# Substitutions in a minibinder against a Pseudomonas DUF2171 protein

The starting design was a helical minibinder of 94 residues, set against the strands and loops of a DUF2171 domain-containing protein from Pseudomonas. All structures and binding outcomes here are computational estimates, and none has been measured.

Target sequence: MNSTIKLGSKIKVGDLMYVGLNGRIGKIIEFKAHPGWPGLPDHTGRVAITDRGSITIGDQHVCRVPS

Starting binder: MNYSPDEIYRLLLSTLERELIRILRRKPESADARFALRLVRMNMRETGARPDPAARGMTPSDIDALHEELAAAGRDRQSDVLSQVMNIVDANEN

The two are predicted to dock like this:
């Protein structure tokens, strides 16, 4: 199975992405606001609600997606 | 011995720190991995987590299972921190 890298800010509702460390794939259902990380003010993100649970996605960070 | 949720969190932080250090030796320029390591170390300091020999034997399946236990225990912020770090580890290993 091939995969590629996508910036977290580019992930959209309906997208598939790898979640966890064991090859599981989740589907993005909705995004909720993330309050940010104390001490790391240059980093922003969103909470992705997926069919496999919630995962925080940083806007400036990479996500692995199936090709 | 059964692990409490706080013990699970500390063990996973130690495990992911070890994984991130390995990534950064291979990819010292990875901004994501540096961010994740800072986040992990901040949370290790806050919780008293230290490098743990038990982390050496952890497989990806073990990590996923323990993370699911934290989520099931209602530890939402801890679970969120870990899920984000795990995603960065996965993207930098694959």
């Amino acid at each position: 199975m091939n995969s590629t890298i996508k910036l977290g800010s580019k992930i959209k509702v309906g997208d598939l992405m790898y979640v966890g460390l064991n090859g599981r794939i989740g589907k993005i259902i909705e995004f909720k606001a993330h309050p940010g990380w104390p001490g790391l003010p240059d980093h922003t993100g969103r909470v992705a609600i997926t069919d496999r649970g919630s995962i925080t996605i940083g806007d400036q960070h990479v996500c692995r997606v199936p090709s | 011995m059964n692990y409490s949720p706080d013990e699970i969190y500390r063990l996973l932080l130690s495990t992911l720190e070890r994984e991130l250090i390995r990534i950064l030796r291979r990819k010292p320029e990875s901004a994501d991995a540096r961010f994740a390591l800072r986040l992990v170390r901040m949370n290790m300091r806050e919780t008293g987590a230290r490098p743990d020999p038990a982390a050496r034997g952890m497989t990806p399946s073990d990590i996923d299972a323990l993370h699911e236990e934290l989520a099931a225990a209602g530890r939402d912020r801890q679970s969120d921190v870990l899920s984000q770090v795990m995603n960065i580890v996965d993207a930098n290993e694959n």

Binder helix 2 laid Phe35 against target Trp37, Leu40, His43 and His61. Helix 3 covered the target loop around Leu21, with Asp64 hydrogen bonding to that loop's backbone and Glu68 pairing with target Arg24. Helix 4 ran across target Ile55, Thr56 and Val62, and its Asp90 formed a salt bridge with target Arg64. Throughout, residues belong to the binder unless identified as the target's.

## Leu39Glu + Ala91Ile

Leu39Glu + Ala91Ile ranked about level with the start, which remained the current lead. Glu39 rested against target Trp37 as leucine had, while the larger Ile91 reached beyond target Val62 to Cys63 and Arg64. Asp32 lost its hydrogen bond to the target Val62 backbone, perhaps offsetting the added packing.

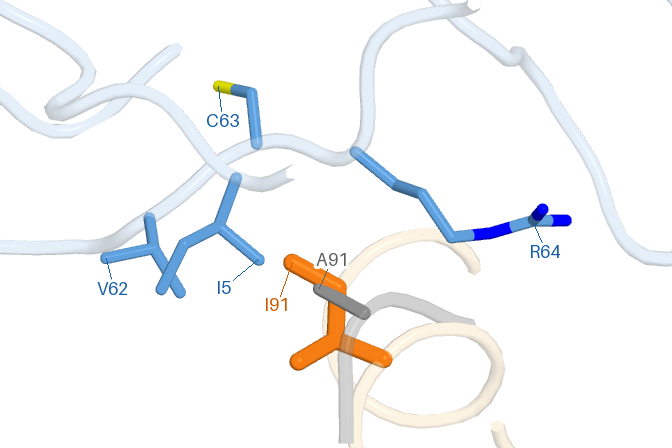
Ala91Ile beside target Val62, Cys63 and Arg64, with the old side chain gray, the new one orange and target residues blue. These views use one predicted model apiece and draw its polar contacts as dashes; the text goes by what most predictions agree on, which may be fewer bonds.

## Arg38Ile + Ser61Asn + Asp64Tyr

Arg38Ile + Ser61Asn + Asp64Tyr ranked far lower than the start. Ile38 gained packing with target Leu40, and Asn61 stayed peripheral. Tyr64 hydrogen bonded to target Arg24 but gave up aspartate's bonds to the backbone of target Leu21 and Asn22, and the Glu68 salt bridge disappeared. Those polar losses were the likeliest cost.

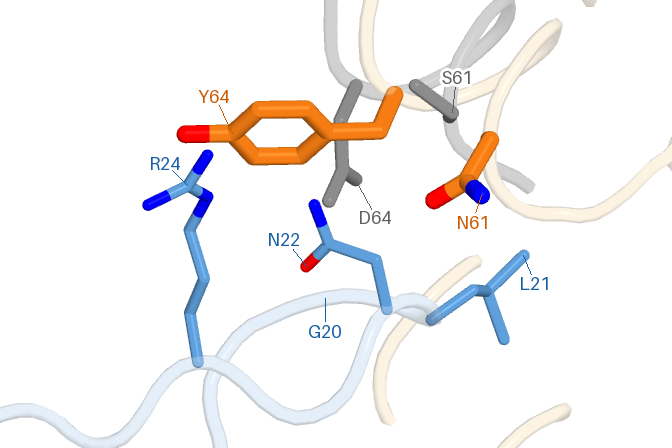
Asp64Tyr and Ser61Asn with target Gly20, Leu21, Asn22 and Arg24.

## Gln84Pro

Gln84Pro ranked higher and became the current lead. In helix 4, proline preserved glutamine's packing against target Trp37 and Thr56 without its hydrogen bond to the tryptophan. Elsewhere, Pro60 gained contact with target Asn22, and Asp32 lost its hydrogen bond. Proline usually strains a helix, but its compact, nonpolar ring may have suited this aromatic neighbourhood.

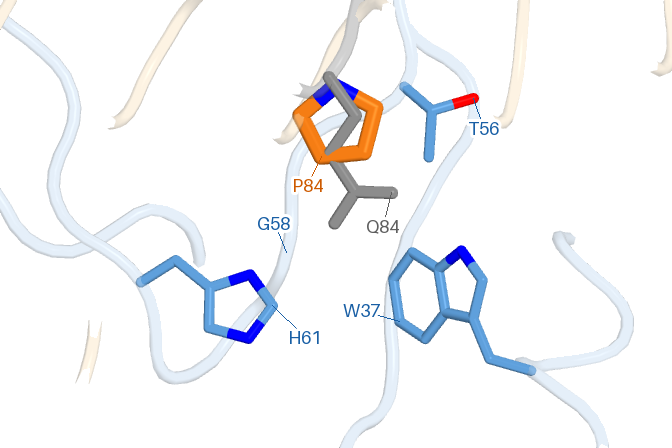
Gln84Pro near target Trp37, Thr56 and His61.

## Asp32Ser + Asp64Glu

Asp32Ser + Asp64Glu left the ranking essentially unchanged and was not kept. Ser32 hydrogen bonded to the backbone of target Val62, where aspartate had only packed. The longer Glu64 covered more of the target loop, retaining the backbone bond to target Leu21 but losing the one to Asn22. Gains and losses apparently balanced.

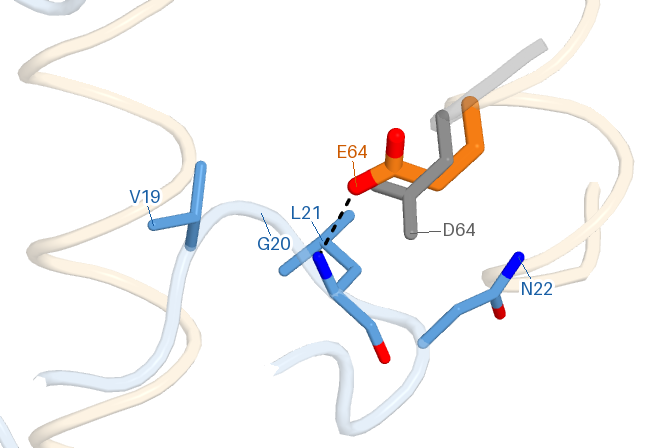
Asp64Glu along target Val19, Gly20, Leu21 and Asn22.

## Ile63Glu + Pro84Arg

With Ile63Glu + Pro84Arg, the design ranked far lower. It could not be placed reliably on the target, so its contacts were unknown. Ile63 had lain against target Leu21, and Pro84 against target Trp37 and Thr56; burying charge at either site would plausibly be costly.

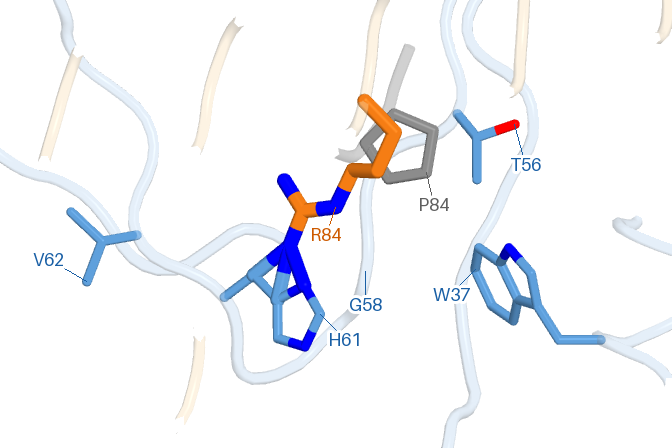
Pro84Arg with target Trp37, Thr56, His61 and Val62.

## Leu16Lys + Phe35Tyr + Asp90Ser

Leu16Lys + Phe35Tyr + Asp90Ser also ranked far lower, with no dependable binding arrangement. It put a charge where Leu16 had grazed target Leu21, added a hydroxyl to the ring that had met target Leu40, His43 and His61, and removed the acid paired with target Arg64. Any of these could have contributed.

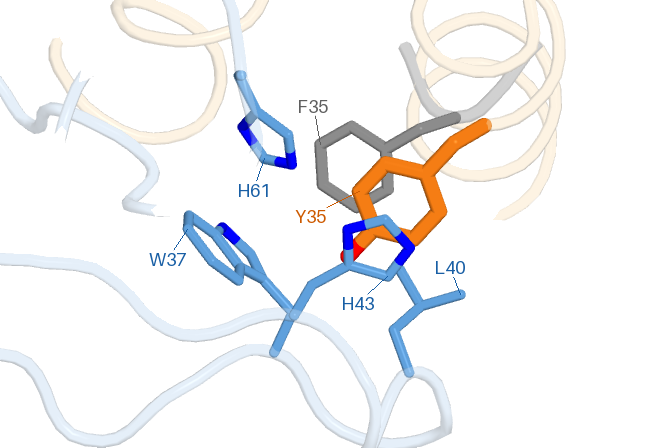
Phe35Tyr overlaid on the earlier pose, among target Trp37, Leu40, His43 and His61.

## Ala54Glu + Asp90Thr

Ala54Glu + Asp90Thr ranked lower than the current lead. Position 54, in a loop, made no consistent target contact in either form. Thr90 still touched target Arg64 and bonded to the target Gly20 backbone, but the salt bridge was gone, as was Asn94's contact with that arginine. This suggested that the negative charge mattered.

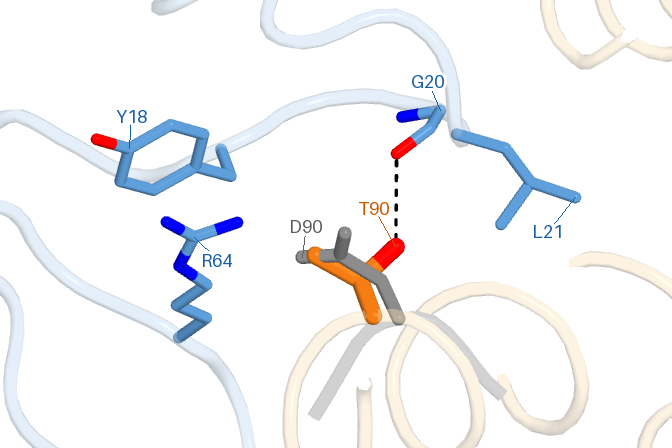
Asp90Thr beside target Tyr18, Gly20 and Arg64.

## Phe35Gly + Asp90Glu

A far lower ranking followed Phe35Gly + Asp90Glu, and the binder's placement became uncertain. Glutamate preserved the charge that had faced target Arg64. Glycine was the more drastic substitution, since it removed the ring lying against target Leu40, His43 and His61 and could also loosen helix 2.

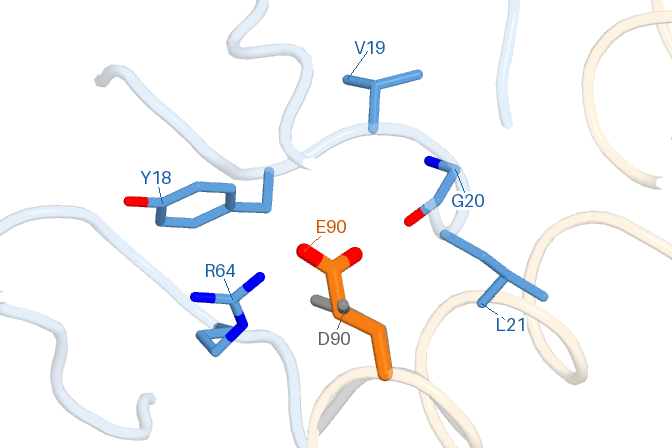
Asp90Glu superimposed on the earlier pose, near target Tyr18, Gly20 and Arg64.

## Ala31Val + Leu39Phe + Asp64Glu

Ala31Val + Leu39Phe + Asp64Glu ranked far lower. Position 31 remained without a stable target contact, Phe39 added target Leu40 to the existing Trp37 contact, and Glu64 kept the backbone bonds to target Leu21 and Asn22. Pro60 slipped off target Asn22, but the contacts did not explain so large a drop.

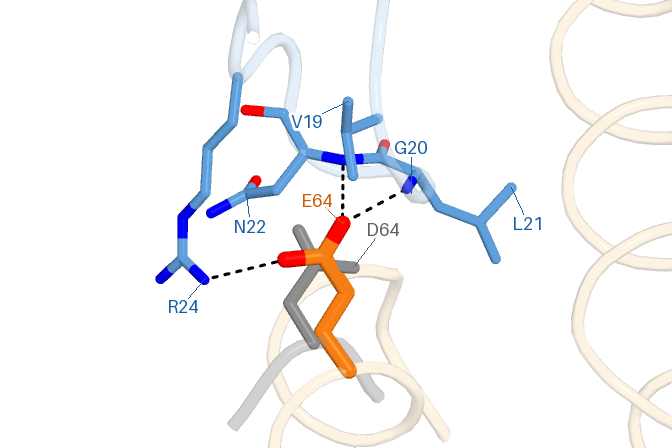
Asp64Glu with target Gly20, Leu21, Asn22 and Arg24.

## Met86Phe + Asp90Glu

The design carrying Met86Phe + Asp90Glu ranked far lower. Phe86 spread from target Leu21 onto Gly20, and Glu90 held the salt bridge to target Arg64 while reaching Tyr18. Asn94 lost its contact with the arginine. The bulkier pair may have seated helix 4 less well despite touching more of the target.

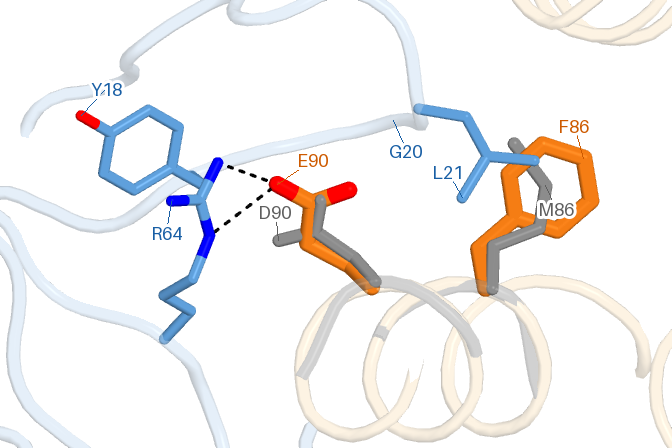
Asp90Glu and Met86Phe against target Tyr18, Gly20, Leu21 and Arg64.

## Asp80Thr + Met86Val + Ile88Asn

Asp80Thr + Met86Val + Ile88Asn ranked far lower and gave no trustworthy model of the complex. The original helix 4 residues had met target Thr56, Leu21 and His61, respectively. Shortening Met86 and making position 88 polar probably weakened packing, though the individual effects could not be separated.

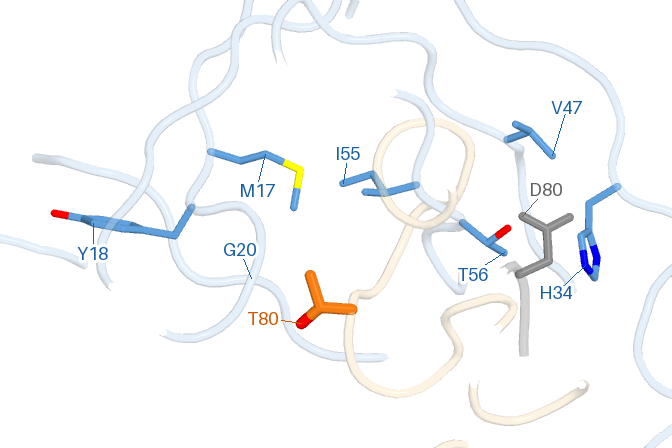
Asp80Thr laid onto the earlier pose, with target residues including Ile55 and Thr56.

## Glu68Asp + Arg77Leu

Glu68Asp + Arg77Leu ranked higher, and both joined Pro84 in the current lead. Asp68 kept the salt bridge to target Arg24, while Leu77 lost arginine's glancing contact with target Pro38. Asp64 now also met target Arg24, Arg38 reached target Leu40, and Asp32 regained its bond to target Val62. The shorter acid may have drawn the target's arginine closer to helix 3, although neither substitution was tested alone.

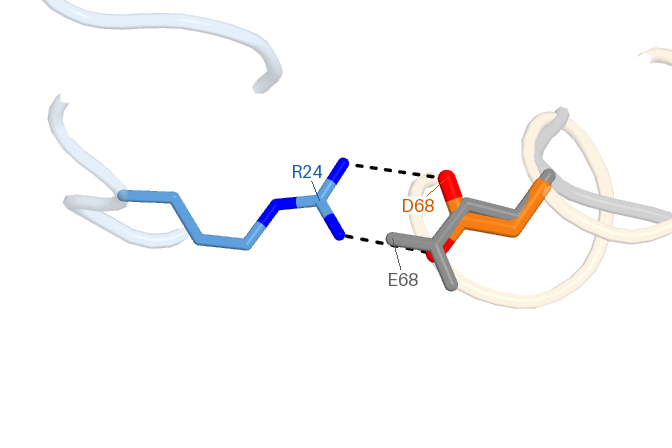
Glu68Asp facing target Arg24.

## Asp68Glu + Ala91Phe

Asp68Glu + Ala91Phe ranked far lower. The binder shifted, and the restored Glu68 failed to hold target Arg24. Where alanine had sat against target Val62, Phe91 lay on a different target patch, formed by Val19 and Arg52 through Ile55. Since Glu68 had made its salt bridge in earlier designs, the bulky ring was the likelier cause.

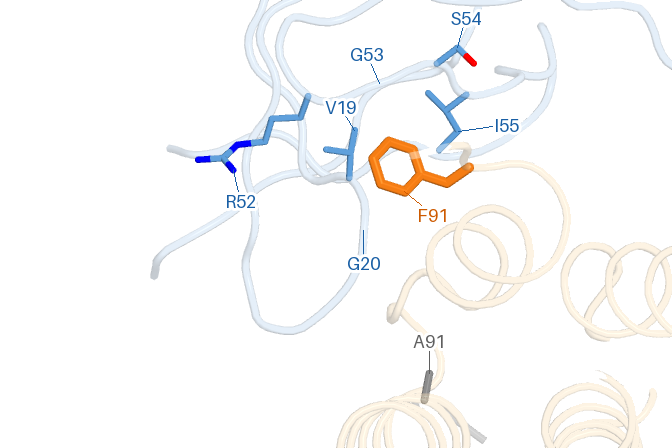
Ala91Phe near target Val19 and Arg52 through Ile55, with the old binder laid onto the new pose.

## Met1Ser + Glu19Arg + Leu77Arg

Met1Ser + Glu19Arg + Leu77Arg ranked higher and became the current lead, restoring the original Arg77. Positions 1 and 77 had no persistent target contact before or after, and Arg19 in helix 1 gained only a brush with target Leu21. Leu39 and Met42 left target Leu40, and Asp80 lost its bond to target Thr56. The contacts offered no clear reason for the gain.

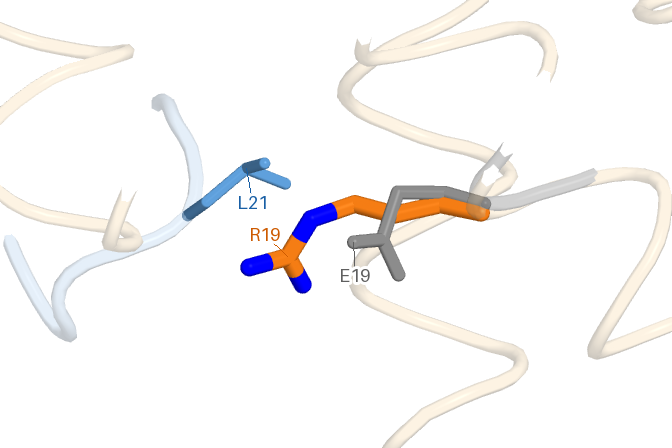
Glu19Arg near target Leu21.

## Phe35Asp + Asp64Lys + Asp80Ile

With Phe35Asp + Asp64Lys + Asp80Ile, the design ranked far lower and had no well-defined placement. Asp80 had become marginal, so suspicion fell on the other substitutions. One replaced the ring beside target Trp37 and Leu40 with a small acid; the other reversed a charge that by then formed a salt bridge with target Arg24.

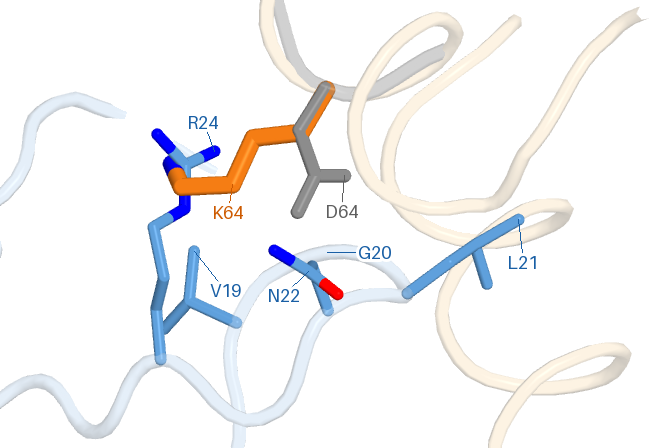
Asp64Lys overlaid on the earlier pose, beside target Leu21, Asn22 and Arg24.

## Asp32Ser + Leu39Lys + Pro84Ala

Asp32Ser + Leu39Lys + Pro84Ala ranked far lower. Ser32 stayed against target His61 without the bond to Val62, and Lys39 kept contact with target Trp37. Ala84 lost most of proline's packing, while Ser83 and Asn87 lost their bonds to the target Thr56 backbone. Serine had been tolerated at position 32 earlier, which pointed toward a loosened helix 4 or the new lysine.

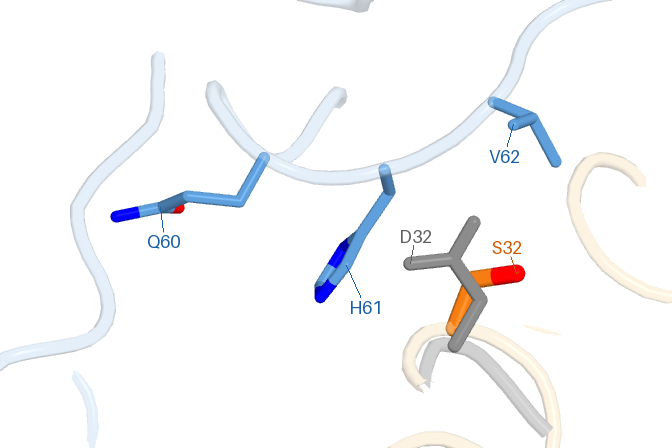
Asp32Ser with target Gln60, His61 and Val62.

## Ile88Asn

On its own, Ile88Asn ranked far lower. Isoleucine had pressed against target His61, whereas asparagine scarcely reached it. Asp32 also lost its hold on target His61 and Val62, and Arg38 left target Leu40. A hydrophobic residue at position 88 therefore appeared to help seat helix 2 as well.

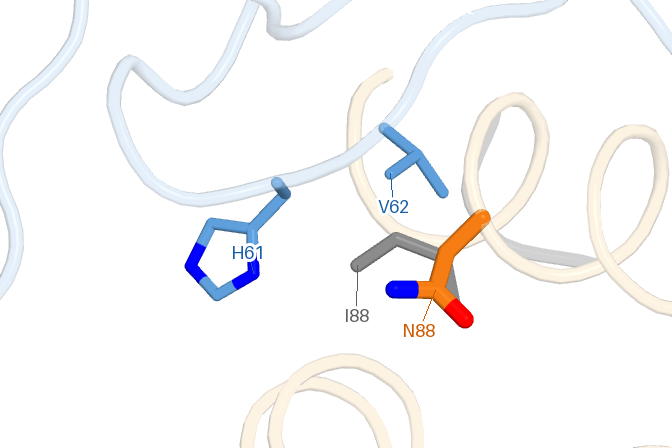
Ile88Asn beside target His61 and Val62.

## Asp32Ala + Phe35Ala + Asp64Glu

Asp32Ala + Phe35Ala + Asp64Glu ranked far lower, leaving the binding geometry unresolved. The alanines removed both the side chain bonded to target Val62 and the ring among target Trp37, Leu40, His43 and His61. Earlier Glu64 designs had retained a defined placement, so these truncations seemed the likelier cause.

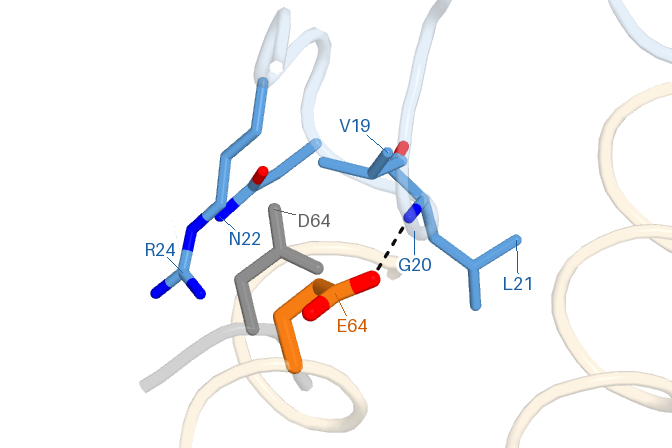
Asp64Glu near target Gly20, Leu21, Asn22 and Arg24.

## The resulting design and what the target wants

The best design overall was Met1Ser + Glu19Arg + Glu68Asp + Gln84Pro relative to the start. It ranked far higher than the starting binder, and its interface was predicted with confidence.

Final binder: SNYSPDEIYRLLLSTLERRLIRILRRKPESADARFALRLVRMNMRETGARPDPAARGMTPSDIDALHDELAAAGRDRQSDVLSPVMNIVDANEN

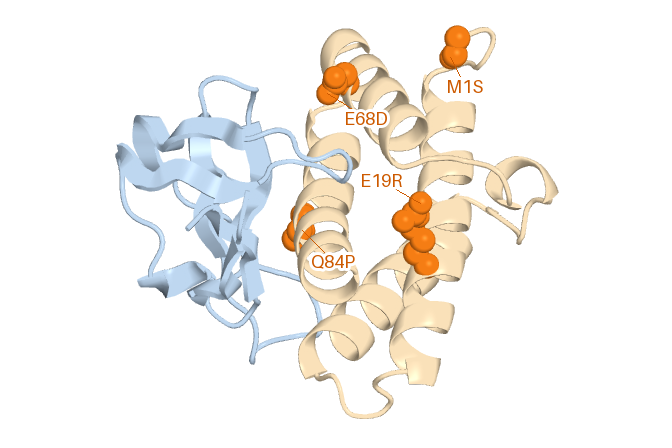
The whole final complex, with the target pale blue, the binder pale orange and side chains that differ from the start as orange spheres.

The predictions favored nonpolar packing around target Trp37 and His61, supplied by Phe35, Pro84 and Ile88. Single substitutions supported proline over glutamine at 84 and isoleucine over asparagine at 88. Every design that replaced Phe35 ranked far lower, though each carried other substitutions. Pro60, Ile63, Met86 and Val89 provided hydrophobic cover for target Leu21.

Around that packing, the predictions favored short acids: Asp64 against the backbone of target Leu21 and Asn22, Asp64 and Asp68 at target Arg24, and Asp90 at target Arg64. Small polar side chains at 32, 83 and 87 bonded to the target's strand backbone. On evidence mostly from combined substitutions, the features to avoid were charge at 35, 63 or 84, a polar residue at 88, loss of the acid at 64 or 90, and aromatic bulk at 39, 86 or 91.